User: A tyrosine on one helix of my target, the DNA-directed RNA polymerase subunit Rpo4 from Candidatus Aenigmatarchaeota archaeon, faces a 79-residue minibinder.

Target: MIIKNKIPISNSEAKNILIKKMKKRELNYEQQLAYEYLKNTTKLSKADADKLMLELKETGLNEEQLINVINLMPENEQLLKLILNKEKSIKPDKLSNILKILKKYT

Starting binder: GNYNFALYKDKDNDDFVDDEEEEKEYKKVLEELKSSSKYKNKSEIEKKLIQQGAVSFALSEDPEEKKELAKELLKLVNQ

Co-folded model of the target and the binder:
Amino acid sequence: MIIKNKIPISNSEAKNILIKKMKKRELNYEQQLAYEYLKNTTKLSKADADKLMLELKETGLNEEQLINVINLMPENEQLLKLILNKEKSIKPDKLSNILKILKKYT
Amino acid sequence: GNYNFALYKDKDNDDFVDDEEEEKEYKKVLEELKSSSKYKNKSEIEKKLIQQGAVSFALSEDPEEKKELAKELLKLVNQ
Repeated sequence: MIIKNKIPISNSEAKNILIKKMKKRELNYEQQLAYEYLKNTTKLSKADADKLMLELKETGLNEEQLINVINLMPENEQLLKLILNKEKSIKPDKLSNILKILKKYT
Repeated sequence: GNYNFALYKDKDNDDFVDDEEEEKEYKKVLEELKSSSKYKNKSEIEKKLIQQGAVSFALSEDPEEKKELAKELLKLVNQ
């Protein structure tokens, strides 16, 4: 996928986009499926997501990594490593710090 | 594999192309994914990857982007 003229968004914002579309017209099939998924998996308020994002930025994650971590809220280092797959040489103390931050919001 | 769970939106416009929703090729892909035994047998993390990709597909209003996303979804299901 080529990513140009686009900005990364949270699952919470994706859900709000679909809610806004629902006010204008009926969601199509794939949009309805996505809405059901997002409704059932989006636990973090926008305010908490914004606060979490600010804390995670200080760990040195890039924008896509920040969004991936927030959308999936990994519970352990194995899942976090999978999410950050491109950076297999990440220091254990960085992973531990990220998980510590995430734990504040669970 | 390299996993990308991120979702994106257009910076300029979020109402761009409704007529492209009638493209049968990528709609067929989504139906096949939903009913697929390969999907049903995936681990919870793999299902989550596929679901995030399906959200990207649902949010896209660009038919070329939707075709690429459908290909990525099929790849995830079939690996």

How do they meet?

Reply: That tyrosine, target Y37, touches Q51, Q52 and V55 on binder helix 3. Binder residues 7 to 11 pair with a target strand. All structures and outcomes here are computed predictions, untested by experiment.

User: Each trial modifies the incumbent, the best binder so far. What does K11I/S37D/Q51H/F57Y do?

Reply: It scores below the start. Binder I11, H51 and Y57 keep their predecessors' contacts, and position 37 stays off the interface. Binder F5 loses target L72 and I83, which may matter, but no single replacement can be blamed.

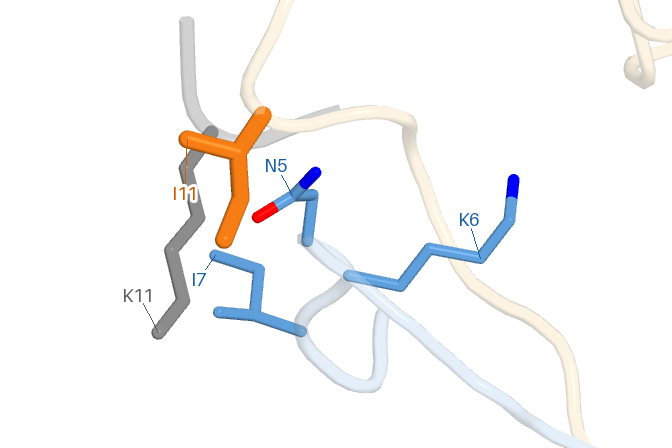
K11I beside target N5, K6 and I7, with the old side chain gray, the new one orange and target residues blue. These views use one predicted model apiece and draw its polar contacts as dashes; the description keeps to bonds found in a majority of the models.

User: And K11E/E31K?

Reply: This pair is predicted to boost binding and becomes the incumbent. The contacts don't explain why: binder loop residue 11 loses its hold on target N5, K6 and I7, and K31 in helix 1 has no steady partner.

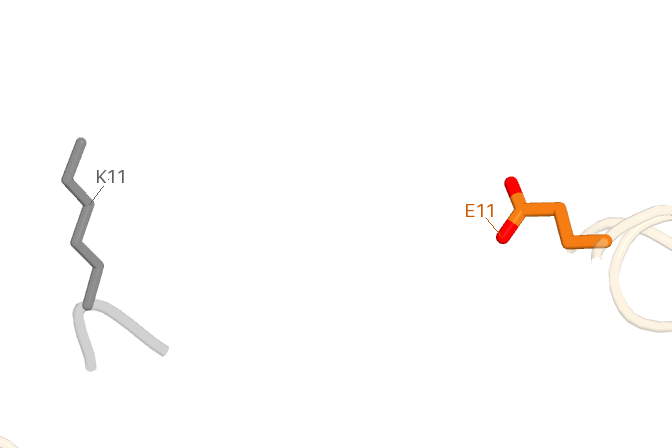
K11E, with the old binder laid onto the new pose.

User: What about L30H/Q52V?

Reply: It underperforms badly in silico. Binder H30 gains a hydrogen bond to target Y29, but valine at 52 cannot make glutamine's hydrogen bonds to target N11 and Y37, plausibly the greater cost.

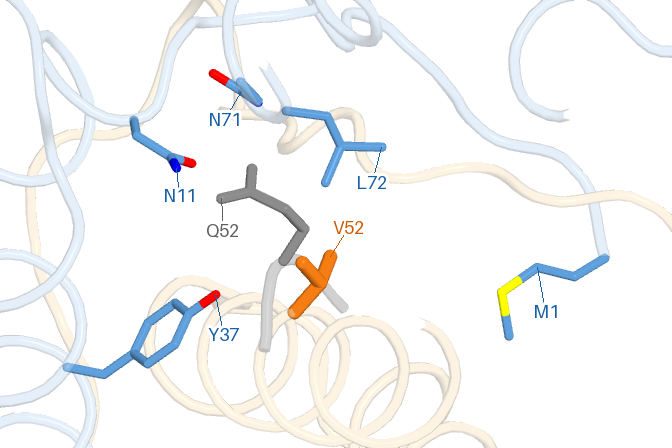
Q52V with target N11, Y37, N71 and L72.

User: How does L59I/E61D fare?

Reply: It is expected to hurt. Binder residue 59 trades target A14 for I17, while the shorter D61 keeps the salt bridge to target K21. Binder K66 loses its bridge to target E30, which may contribute.

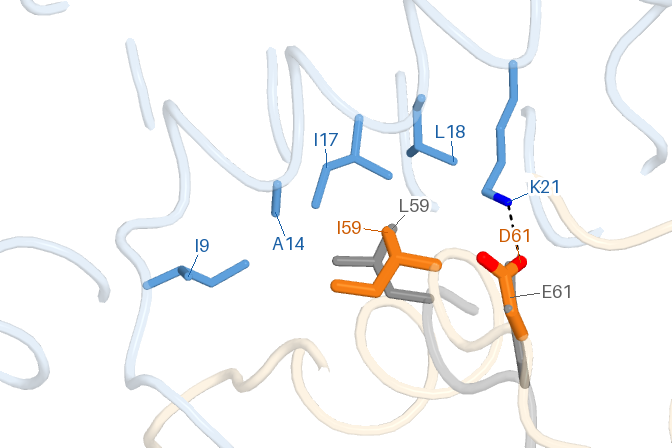
L59I/E61D with target A14, I17, L18 and K21.

User: A6P/D15G/K48R/L49M?

Reply: This outperforms the incumbent in silico and is carried forward. Binder K48 only rested against target L72, whereas arginine hydrogen-bonds to that residue's backbone and forms a salt bridge with target E75, a likely source of the gain. Binder M49 still covers target L72, and loop residues 6 and 15 make no steady contact.

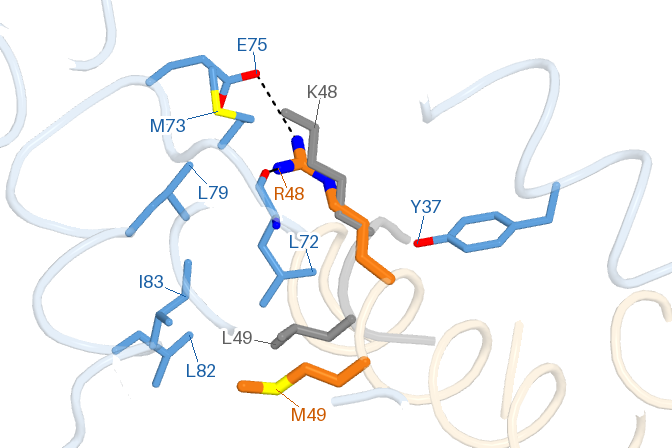
K48R/L49M with target L72, E75, L79 and L82.

User: What happens with Q51V/V55M/E65I?

Reply: It scores far below the incumbent, with no reliable placement on the target. Binder Q51 lay against target Y37, and V55 nestled among target A34, Y37 and L38, where methionine may be too long.

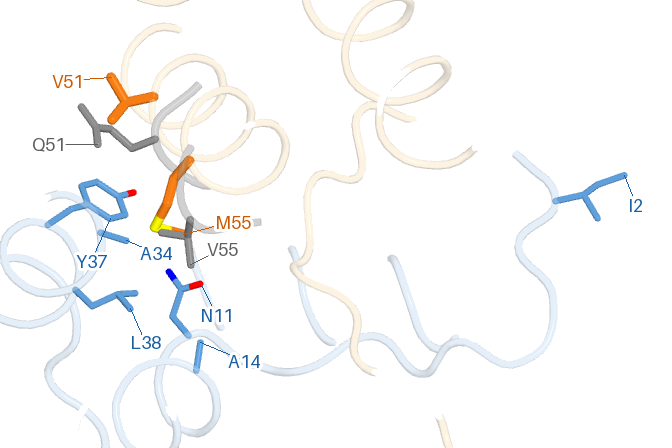
V55M and Q51V with target A34, Y37 and L38.

User: And L30F/I45Y/M49N?

Reply: Predicted binding is essentially unchanged, so the incumbent stays. Binder F30 settles against target Y29 and E30, and Y45 exchanges target L72 for L82, while N49 only grazes target L72. Gains and losses may cancel.

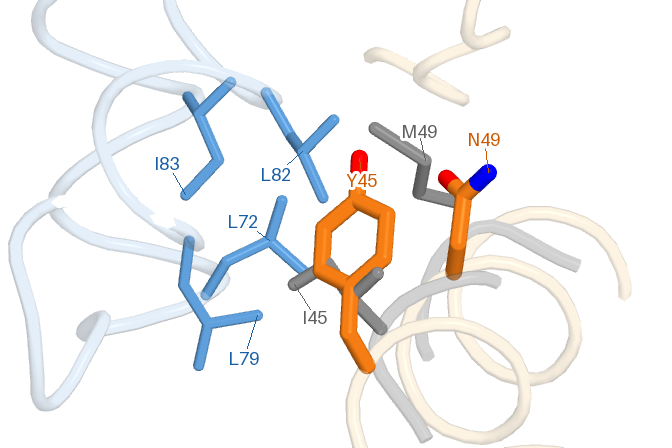
I45Y/M49N with target L72, L79, L82 and I83.

User: What about L30E/R48A/Q52F/L59D?

Reply: It is expected to reduce affinity sharply, and no dependable complex emerges. The replacements remove the hydrogen-bonding side chains at binder 48 and 52, and put a charge where L59 met the nonpolar target A14, I17 and L18. Any of these could be costly.

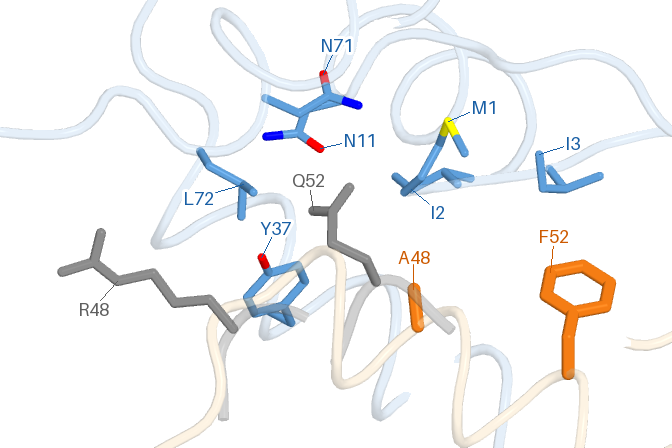
Q52F and R48A laid onto the earlier pose, with target N11, Y37, N71 and L72.

User: K9Y/V17I/L30I?

Reply: These are expected to enhance affinity, and all are kept. Binder K9 had no steady contact in the incumbent, but Y9 pairs backbone to backbone with target I7 and lies against target I9 and I17. Its ring probably steadies the strand by covering those hydrophobic side chains. Binder I30 also meets target Y29 and E30, while binder I17 just brushes target R25.

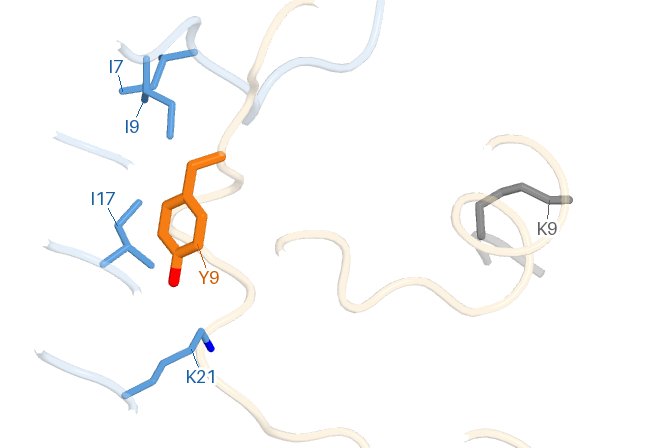
K9Y with target I7, I9, I17 and K21, the old binder laid onto the new pose.

User: How does Y9K/F57Y do?

Reply: It is predicted to diminish binding greatly. Binder residue 9 loses its strand pairing and packing, and the binder shifts. Its Y57 still touches target E30, making the lysine the likelier cause.

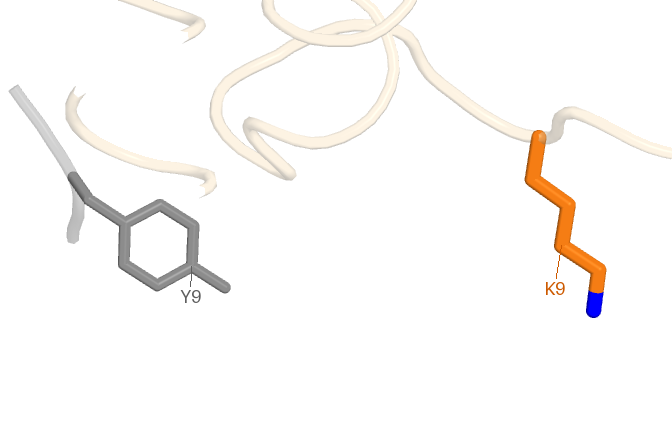
Y9K, with the old binder laid onto the new pose.

User: And Y9K/L73I?

Reply: This scores far below the incumbent. The binder moves, its K9 lands by target Y29, and its L7 unpairs from target I9. Binder position 73 has no steady contact either way. Both trials with Y9K point to the tyrosine's value, though neither isolates it.

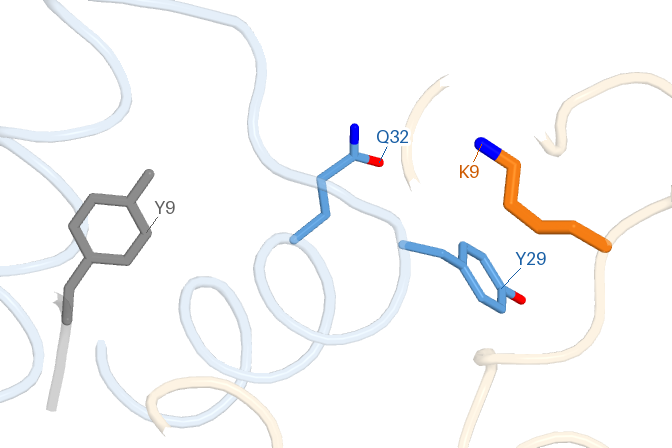
Y9K with target Y29 and Q32, the old binder laid onto the new pose.

User: What does E20P/Q51H do?

Reply: It is expected to hurt considerably. Binder H51 still meets target Y37, but the binder repositions and its L7 separates from target I9. Binder P20 lies off the interface, although proline could disturb helix 1.

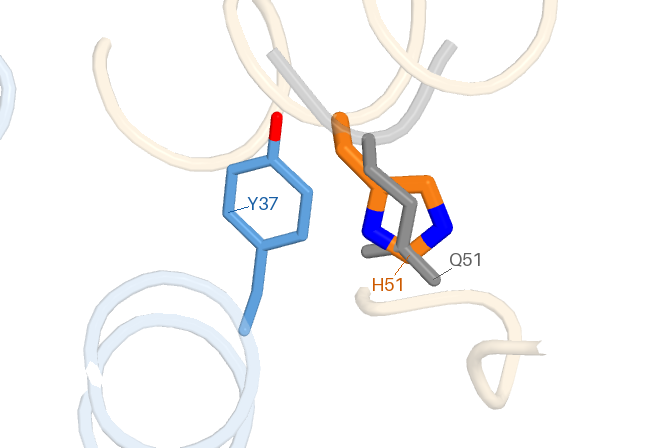
Q51H with target Y37.

User: Y3E/R48Y/Q51M/A58L?

Reply: In silico it underperforms by a wide margin. Binder residue 3 loses target L82, and residue 48 swaps its bridge to target E75 for hydrogen bonds to target N68 and N71. Binder M51 stays on target Y37, but L58 loses the backbone hydrogen bond to target Q31. Its bulk may help drive the accompanying shift in pose.

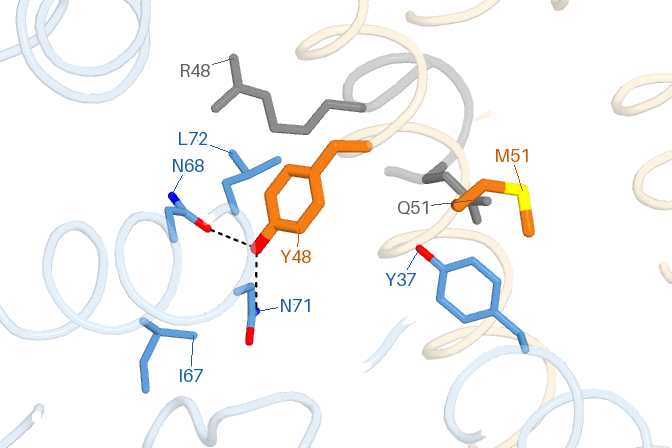
R48Y/Q51M with target Y37, N68, N71 and L72, the old binder laid onto the new pose.

User: What about A54G/P63I/L73I?

Reply: It scores below the incumbent. None of these helical positions held the target steadily, and G54 only skims target A34. The effect may be indirect, since binder G15, F16 and D18 lose contacts with target K21, K24 and R25.

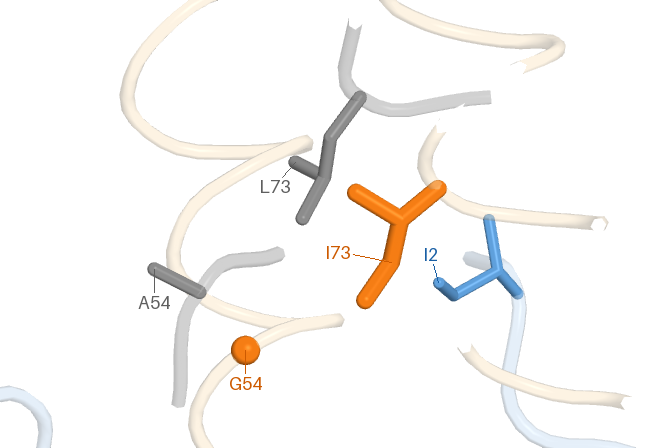
A54G and L73I with target I2.

User: And N4D/E61M?

Reply: It scores about level with the incumbent and isn't kept. Binder residue 4 gives up a hydrogen bond to target N68, and residue 61 its salt bridge to target K21, suggesting that neither loop contact is essential.

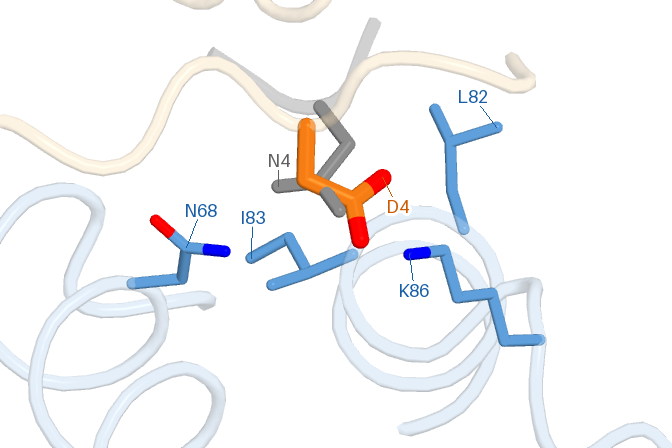
N4D with target N68, L82, I83 and K86.

User: How does N4T/D14E/F57R/A58H fare?

Reply: The set is predicted to diminish binding severely, leaving the binder's position uncertain. Binder F57 lay on target E30, and A58 fitted against target E30 and Q31, where histidine may be crowded. The replacements at loop positions 4 and 14, near target N68 and K21, could contribute too.

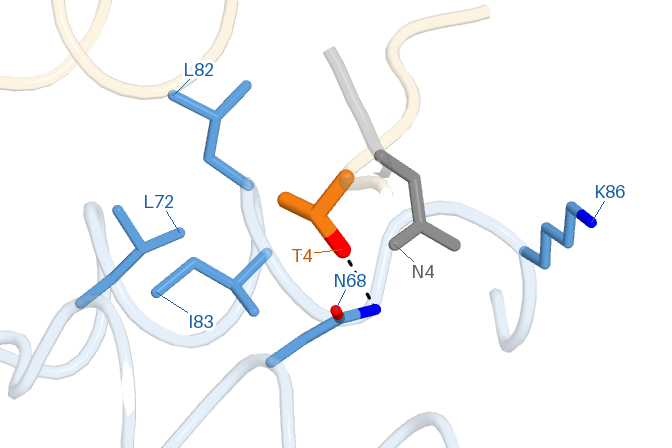
N4T with target N68, L72, L82 and K86.

User: G15S/F16D/R48V/E65P?

Reply: This is expected to reduce affinity. Binder loop residues 15 and 16 let go of target K21, K24 and R25, even though aspartate complements their charge. Binder V48 and P65 also forfeit salt bridges to target E75 and K6, so several causes are possible.

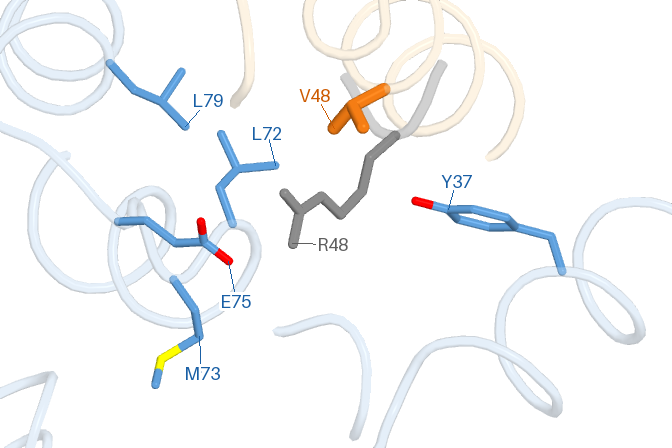
R48V with target L72, M73, E75 and L79.

User: What happens with D18V/Y39F/Q51E?

Reply: It underperforms heavily in silico and yields no trustworthy pose. Valine cannot keep binder D18's salt bridge to target R25, and E51 brings a charge to the position that faced target Y37. Either may matter, while binder Y39 had no steady target contact.

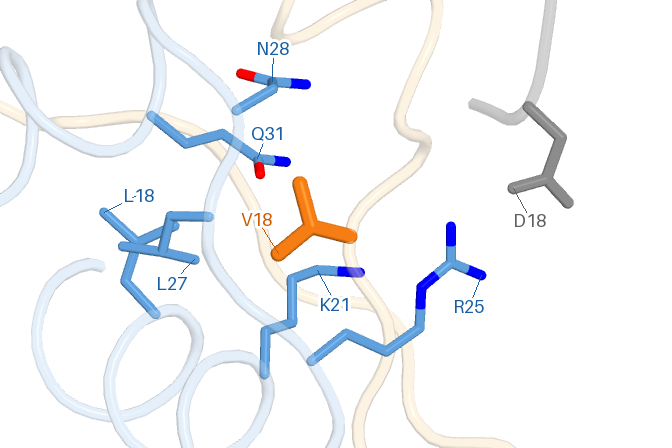
D18V laid onto the earlier pose, with target K21, R25 and Q31.

User: Which design is best overall?

Reply: The one combining K11E/E31K, A6P/D15G/K48R/L49M and K9Y/V17I/L30I. It scores far above the start, and its interface is confidently predicted.

Final binder: GNYNFPLYYDEDNDGFIDDEEEEKEYKKVIKELKSSSKYKNKSEIEKRMIQQGAVSFALSEDPEEKKELAKELLKLVNQ

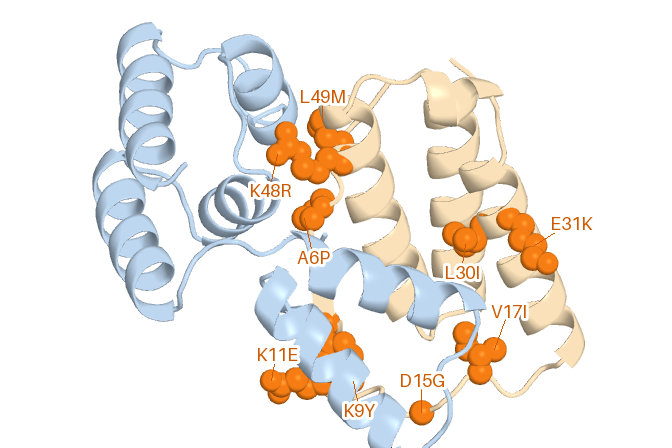
The final complex, with the target pale blue, the binder pale orange and side chains that differ from the start as orange spheres.

User: So what does this target want from a binder?

Reply: Replacements came in groups, so individual preferences are inferences. The predictions favor a binder strand paired with target I7 and I9, with tyrosine at binder position 9 covering target I9 and I17.

On binder helix 3, they favor arginine at 48 reaching target E75, glutamines at 51 and 52 around target Y37, compact V55 and A58, phenylalanine at 57, and leucine at 59 against target L18. An aromatic F16 and an acidic D18 in the binder's loop appear to suit the basic stretch around target R25. Binder positions 4, 30, 45, 49 and 61 look more tolerant.

They disfavor returning binder position 9 to lysine, adding bulk at 55 or 58, placing a charge at 59, or giving up R48. Every trial that replaces binder Q51 or Q52 scores lower, so the predictions favor keeping both.